Side-chain preferences of a minibinder against a DUF523 protein

A lysine, followed in sequence by tyrosine, serine and two glycines, marks a loop-rich site on the target, a DUF523 domain-containing protein from Bacillota. The binder is a helical miniprotein of 93 residues. Every structure and every effect on binding described here is computed, not measured.

Target sequence: MYLVSACLLSENCKYSGGNNECRWVKDFLKDKDYLPVCPEALGGLPTPRPPAELINGRAIDKNGKDVTENFIIGAEKTLQEAKKKAEELGQTLELAILKANSPSCGSGRIYDGTFTGKRINGDGIFAELLKKHDIPVITEEDEIKIKG

Starting binder sequence: MTEKQQERRMKLKARPEVRKVMEEISEEYLGQLPPSKREDIKDLMMTMIIFGEDNYEGIFEENGVDSEKAEEFYEKMKEKLEEYLEEFEKKEQ

Each mutant is built on, and compared with, the running best. Mutations are always in the binder, and residues of the target are identified as such.

The first mutant, K13Q, replaces a helix 1 lysine that only grazes target Tyr15. If this mutation is made, the binder is predicted to bind much better, and it becomes the running best. Gln13 forms a hydrogen bond to the backbone of target Ser16. Its neutral amide probably suits the exposed loop backbone better than a long, charged side chain does.

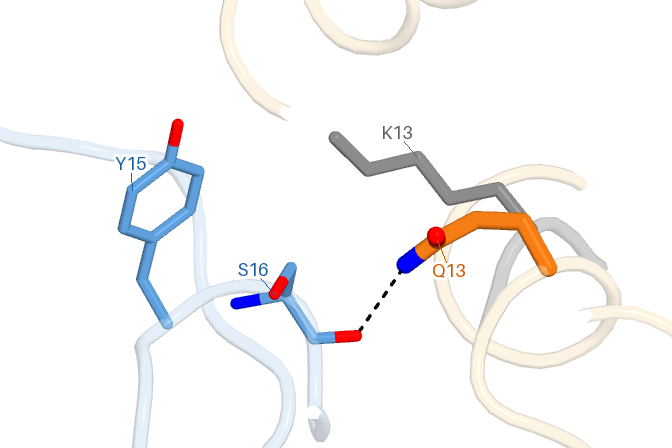
K13Q beside target Tyr15 and Ser16, with the old side chain in gray, the new one in orange and the target's residues in blue. The close-ups each come from a single predicted structure, whose polar contacts are dashed; some don't hold up in repeat predictions, and the text doesn't count them.

In R19K/K37L/D43M/E62D, Arg19 starts against target Gly18, Lys37 near target Glu141, and Glu62 against target Lys118 and Arg119. Asp43 forms a salt bridge with target Lys14 and a hydrogen bond to target Ser16. The predicted effect on binding is a large reduction. No reliable complex emerges. Losing the Asp43 carboxylate is a plausible cause, although the other mutations may contribute.

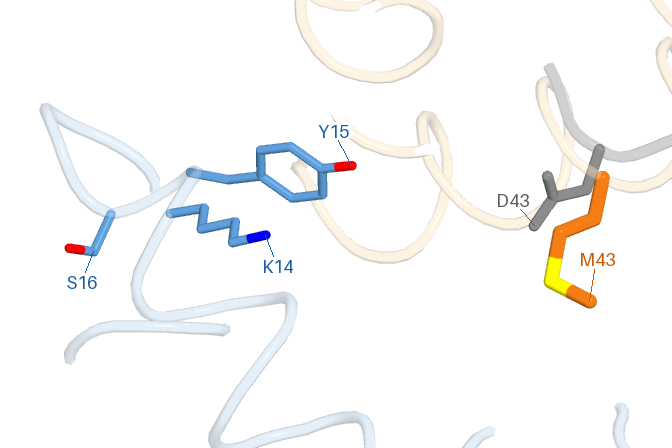
D43M with target Lys14, Tyr15 and Ser16.

E3R/K11R/E39R/D40R alters Glu3 and Lys11, which brush target Asn63 and Pro48, and Glu39, which rests on target Asn20. Asp40 hydrogen-bonds to that asparagine and pairs with target Lys14 and Lys99. The change seems to hurt badly in the prediction, which cannot place the binder with confidence. An arginine at position 40 would face two lysines, so repulsion is a likely factor.

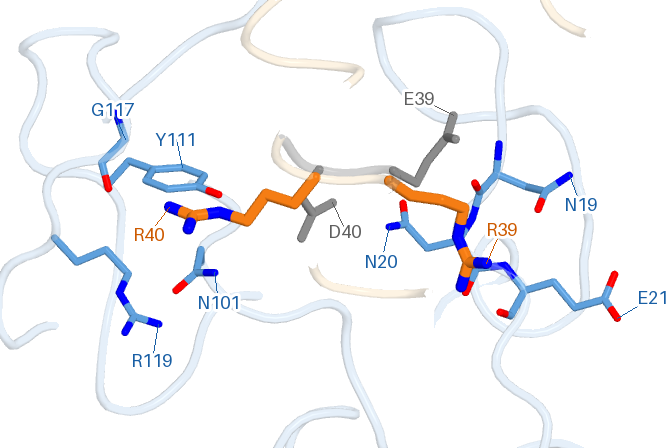
D40R and E39R laid onto the earlier design's pose, with target residues including Asn19, Asn20, Tyr111 and Arg119.

S36N/L44Q/F51Y/F88A changes helix 3, where Ser36 hydrogen-bonds to target Asn20 and Glu140, Leu44 lies on target Tyr111, and Phe51 lies on target Lys62 and Asn63. Phe88 has no stable target contact. With these mutations the binder is expected to bind better, and all four are carried forward. Asn36 keeps the backbone bond to target Asn20 and now rests on target Glu140, while Gln44 and Tyr51 add hydrogen bonds to target Tyr111 and Asn63, respectively. Adding polar groups while preserving packing may explain the gain, but no single mutation can be credited.

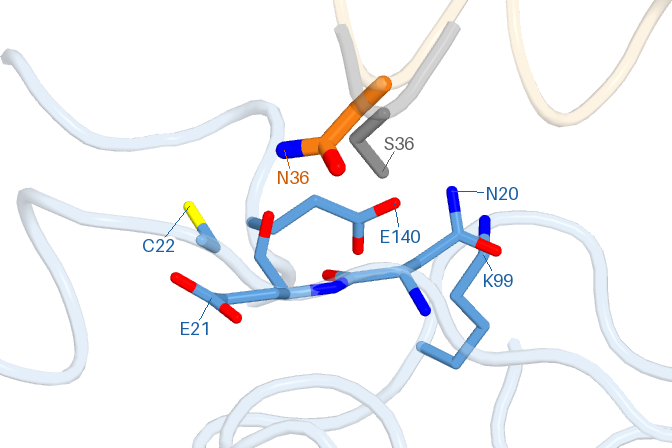
S36N with target Asn20, Glu21, Cys22, Lys99 and Glu140.

E3G/K37N/E39Y/Y51Q removes Glu3 and Tyr51, both now hydrogen-bonded to target Asn63, along with Lys37, paired with target Glu141, and Glu39, on target Asn20. The computed effect, judged against the running best, is a large reduction in binding. Gly3 loses contact and Asn37 loses the salt bridge, while Tyr39 reaches target Lys14 and Glu21. Gln51 hydrogen-bonds to target Lys62 and Asn63, but Asn36 gives up its backbone bond to target Asn20. The new polar contacts apparently cannot offset these losses and that of the ring at position 51.

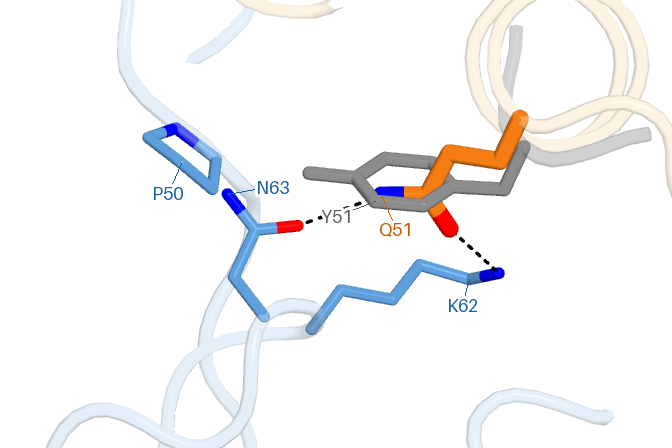
Y51Q with target Pro50, Lys62 and Asn63.

Of the residues replaced in T2S/Q5E/A14S/K91E, only Ala14 steadily touches the target, at its Pro48. The change seems to hurt predicted binding. Ser14 still meets the proline, but Asn36 loses its backbone bond to target Asn20, and Glu39 its packing there. A hydroxyl may suit the proline ring less well than a methyl does, though that does not readily explain the distant losses.

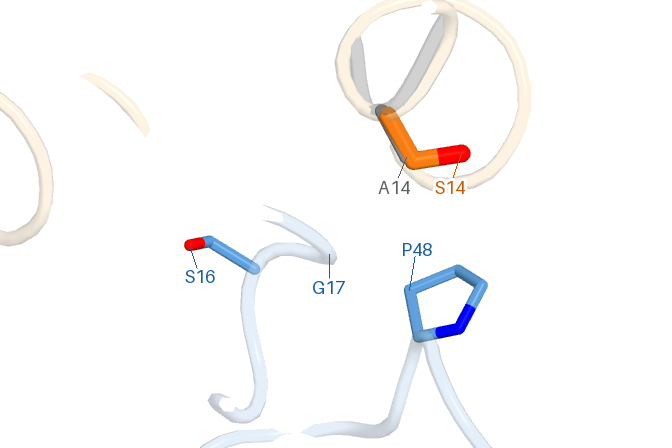
A14S with target Ser16, Gly17 and Pro48.

D40E/T47M/Y51R/E62N replaces Asp40, between target Lys14 and Lys99; Thr47, on target Pro51 and Lys62; Tyr51, on target Lys62 and Asn63; and Glu62, paired with target Arg119. If it is made, the binder is predicted to bind much worse. The model finds no dependable arrangement. Glutamate retains the charge at position 40 but may reach too far, and Arg51 would bring positive charge to a target lysine.

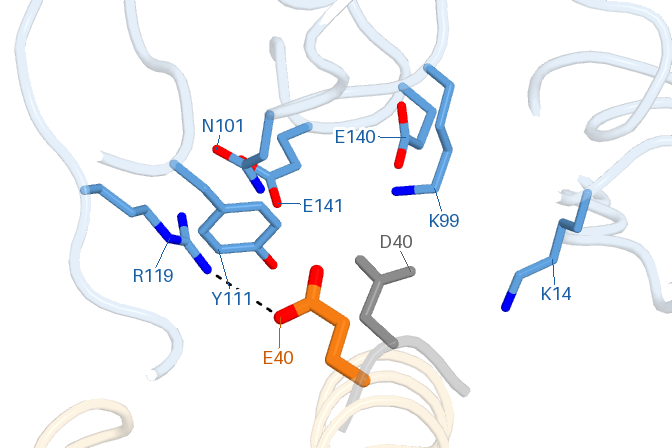
D40E with target residues including Lys14, Lys99, Tyr111 and Glu140.

In Q6I/A14S/Q44H/Y51F, Gln6 begins near target Asn63 and Ala14 on target Pro48, while Gln44 and Tyr51 hydrogen-bond to target Tyr111 and Asn63. The modelled effect on binding is a large reduction. Both hydrogen bonds disappear, and His44 spreads onto target Phe115, Thr116 and Gly117. Target Lys14 trades its salt bridge with the binder's Asp40 for one with Glu39, suggesting that helix 3 has shifted unfavorably.

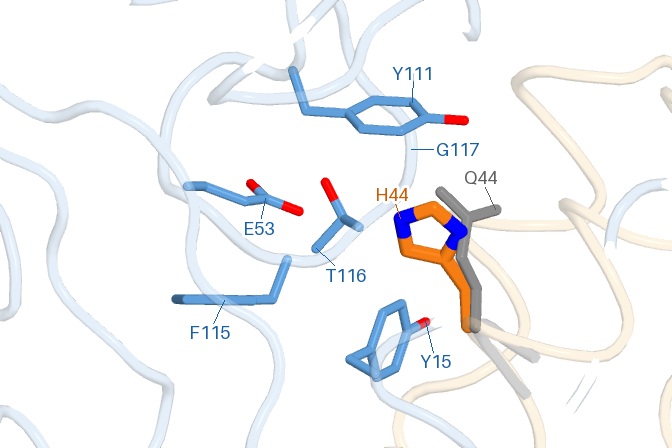
Q44H with target residues including Tyr111, Phe115, Thr116 and Gly117.

M10I/R19K/E39P/D43H involves Met10, which covers target Pro48, Arg49 and Pro50, and three residues along the lysine's loop: Arg19 at target Ser16 to Gly18, Glu39 at target Asn20, and Asp43 at target Lys14 to Ser16. The change seems to hurt greatly, with no credible complex predicted. Histidine removes the negative charge at position 43, and proline may distort helix 3; either could suffice.

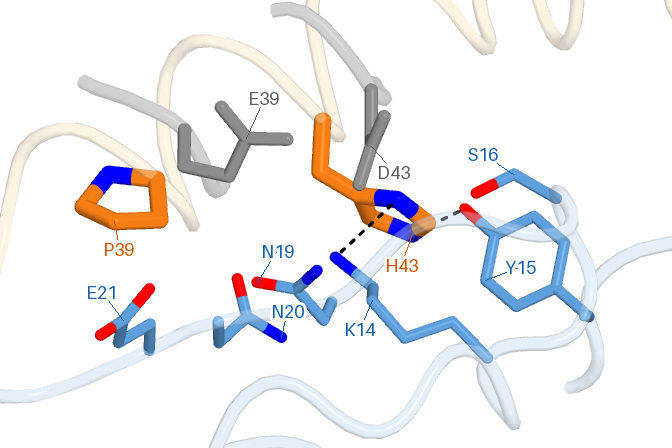
D43H and E39P with target residues including Lys14, Ser16 and Asn20.

E3R/A14M/E39K/Q44M replaces the binder's contacts with target Asn63, Pro48, Asn20 and Tyr111, in that order. With it, the binder is expected to bind worse. Met44 packs against target Tyr111 without a hydrogen bond, and Arg3 only skims target Asn63. Met14 extends to target Gly17, while Met10 slips off target Arg49 and Pro50. Lost hydrogen bonds and crowding at position 14 are both possible causes.

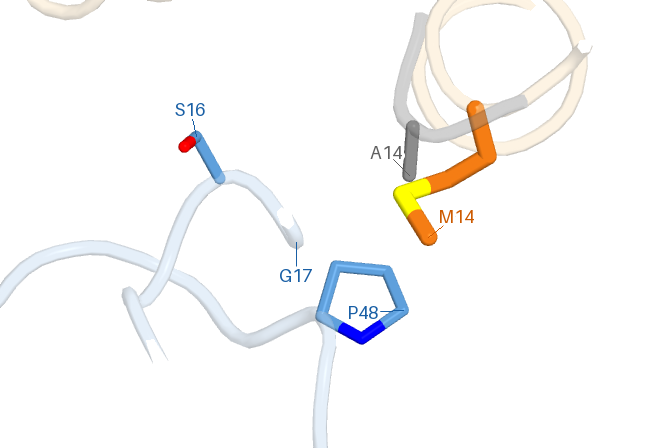
A14M with target Ser16, Gly17 and Pro48.

Q5E/E7Q/M45L/Y51W combines three positions lacking stable target contacts with Tyr51, which lies on target Lys62 and Asn63. The predicted effect on binding is neutral, and the running best stands. Trp51 retains the packing and the hydrogen bond to target Asn63 and also reaches target Pro50, from which Met10 withdraws. Another aromatic hydrogen-bond donor therefore appears acceptable here.

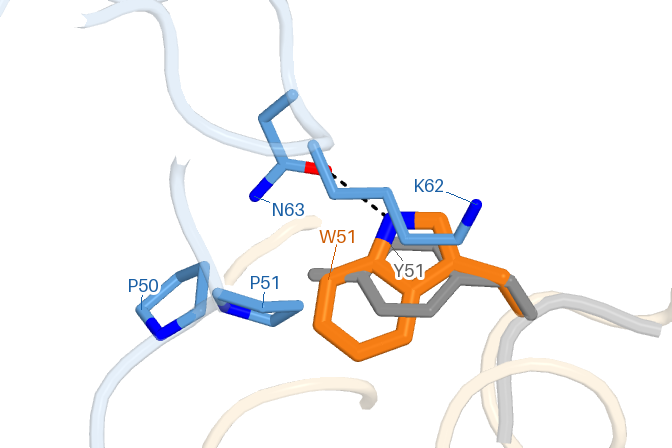
Y51W with target Pro50, Pro51, Lys62 and Asn63.

E39L alone replaces the glutamate resting on target Asn20. The change seems to do essentially nothing to computed binding and is not kept. Leu39 makes only glancing contact with target Lys14, Asn19 and Asn20. The charge at position 39 thus looks dispensable, which suggests that its loss is not what harms the earlier combinations.

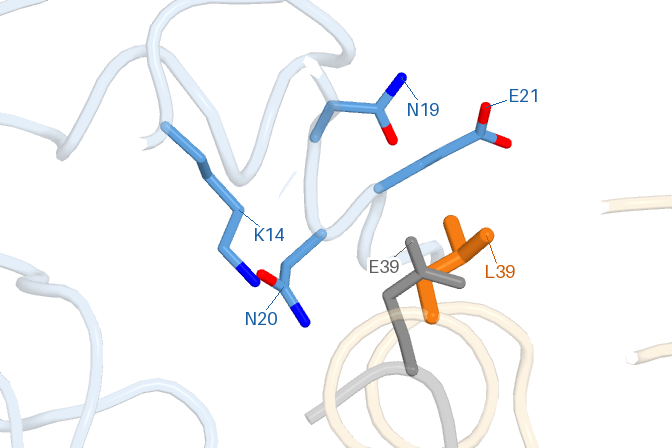
E39L with target Lys14, Asn19, Asn20 and Glu21.

D43L makes a similar substitution one helical turn along, where Asp43 pairs with target Lys14, touches target Tyr15 and hydrogen-bonds to target Ser16. If it is made, the binder is predicted to bind far worse. No trustworthy pose remains. Leucine is close to aspartate in shape but offers neither charge nor an acceptor, so the polar contacts appear essential. This fits the results with methionine and histidine at this position.

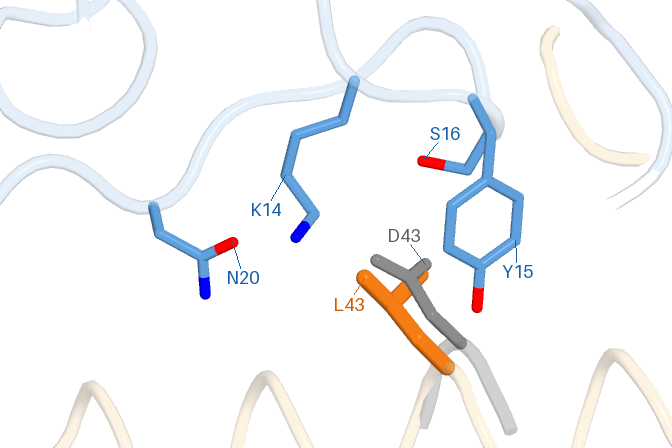
D43L with target Lys14, Tyr15, Ser16 and Asn20.

E3F/Q13I/Q44L/E62I puts hydrophobic side chains in place of Glu3, Gln13 and Gln44, hydrogen-bonded respectively to target Asn63, Ser16 and Tyr111, and of Glu62, paired with target Arg119. The computed effect is a large reduction in binding. All those polar links vanish. Leu44 moves to target Thr116 and Gly117, Ile62 meets target Thr116 and Lys118, and Asp40 again parts from target Lys14. Nonpolar packing seems a poor substitute for bonds that may hold the helices in register.

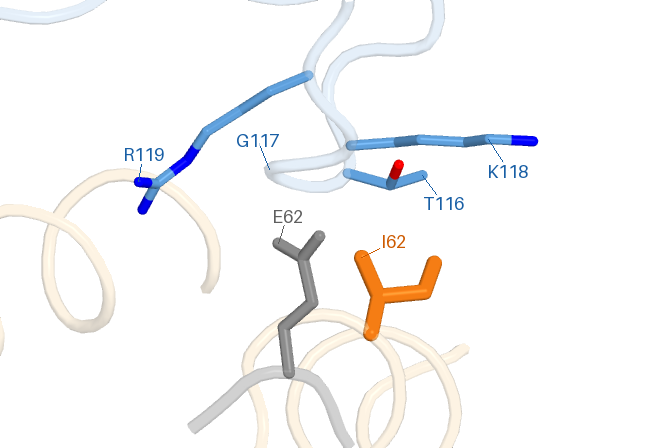
E62I with target Thr116, Gly117, Lys118 and Arg119.

Q6I/E7D/Q32N/M48L is peripheral: Gln6 grazes target Asn63, Met48 grazes target Phe115 and Thr116, and Glu7 and Gln32 make no lasting contact. The change seems to help predicted binding, and this mutant becomes the running best. Ile6 remains marginal and Leu48 leaves the interface, while the binder's Glu62 exchanges its salt bridge to target Arg119 for packing on target Thr116. These contacts do not clearly explain the gain.

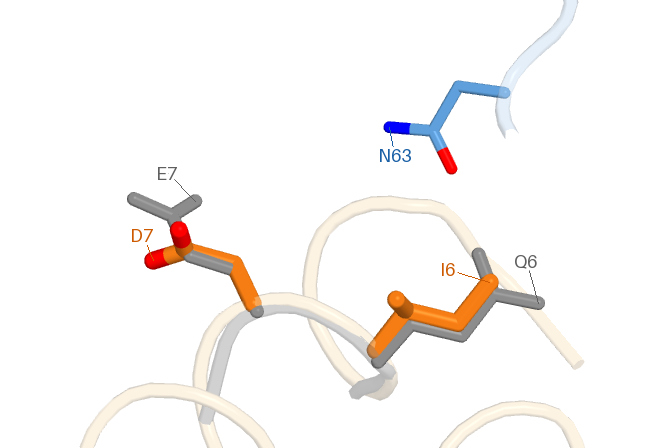
Q6I and E7D with target Asn63.

K11V replaces a helix 1 lysine in light contact with target Pro48. With this mutation the binder is expected to bind worse. Val11 touches the proline just as lightly, and Glu62 loses its packing on target Thr116. Valine's weaker preference for helices could be responsible, since the local contacts offer no explanation.

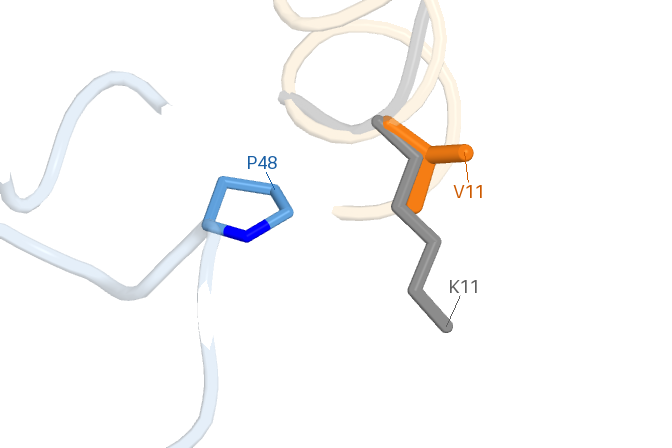
K11V with target Pro48.

A14Y/E39T/T47I/E62L alters Ala14 on target Pro48, Glu39 on target Asn20, Thr47 on target Pro51 and Lys62, and Glu62 on target Thr116 to Lys118. The predicted effect on binding is a large reduction, leaving no confidently placed complex. Tyrosine may be too bulky for the space alanine fills, although the accompanying mutations prevent a firm assignment.

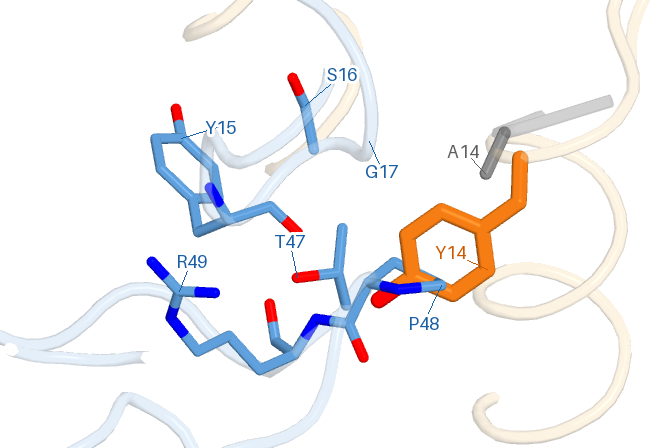
A14Y laid onto the earlier design's pose, with target residues including Ser16, Gly17 and Pro48.

In E3T/M10F/Q44F/E53A, Glu3 starts near target Asn63, Met10 lies across target Pro48 to Pro50, Gln44 hydrogen-bonds to target Tyr111, and Glu53 pairs with target Lys62. The change seems to hurt modelled binding. Phe10 trades target Arg49 for target Pro51, Phe44 shifts to target Phe115, Thr116 and Gly117, and Ala53 makes no stable contact. The added aromatic surface probably fails to repay the lost hydrogen bond and salt bridge.

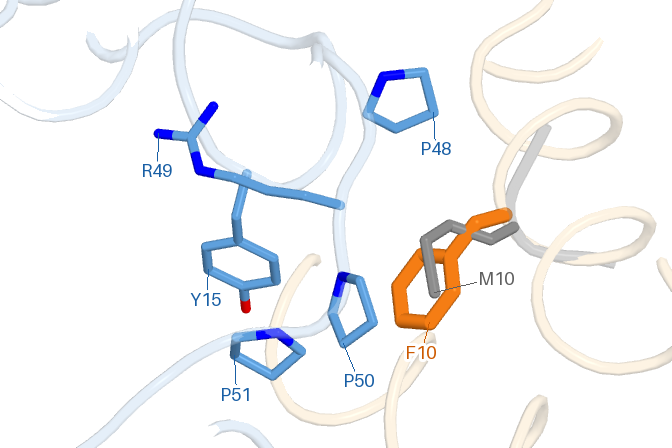
M10F with target Tyr15, Pro48, Arg49, Pro50 and Pro51.

The best design overall carries K13Q, S36N/L44Q/F51Y/F88A and Q6I/E7D/Q32N/M48L. Its interface is modelled with confidence, and it is predicted to bind far better than the starting design.

Final binder sequence: MTEKQIDRRMKLQARPEVRKVMEEISEEYLGNLPPNKREDIKDQMMTLIIYGEDNYEGIFEENGVDSEKAEEFYEKMKEKLEEYLEEAEKKEQ

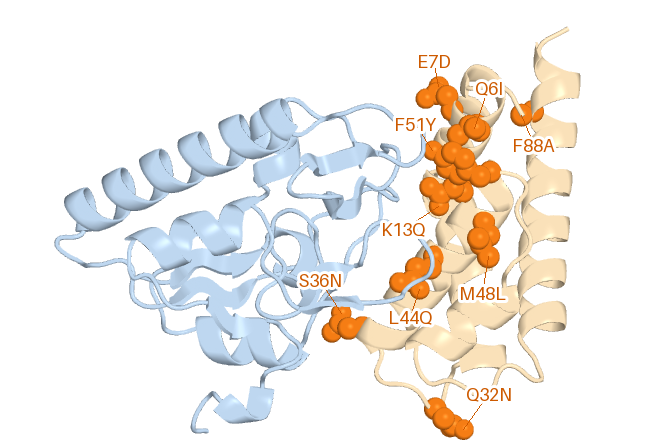
The final complex, with the target in pale blue, the binder in pale orange and the side chains that differ from the start as orange spheres.

The predictions favor a binder that meets this target's loops with well-placed polar groups. Single mutations give the firmest evidence, supporting aspartate at position 43 for target Lys14 and Ser16, and glutamine at position 13 for the target's Ser16 backbone. Combined mutations point to Asp40 between target Lys14 and Lys99, Asn36 at target Asn20, Gln44 at target Tyr111, and an aromatic donor, tyrosine or tryptophan, at position 51 beside target Lys62 and Asn63. Around these, the best design keeps Met10 and a small Ala14 on the target's proline-rich loop, Arg19 along the target's glycines, Thr47 and Glu53 at target Lys62, and Ile59 and Glu62 on target Thr116.

Position 39 accepts leucine, and the salt bridge to target Arg119 appears dispensable. The predictions argue against removing the carboxylate at position 43 or placing valine at position 11. Less certainly, they disfavor lengthening or reversing the charge of Asp40, enlarging Ala14, and exchanging the interface's hydrogen bonds for hydrophobic bulk.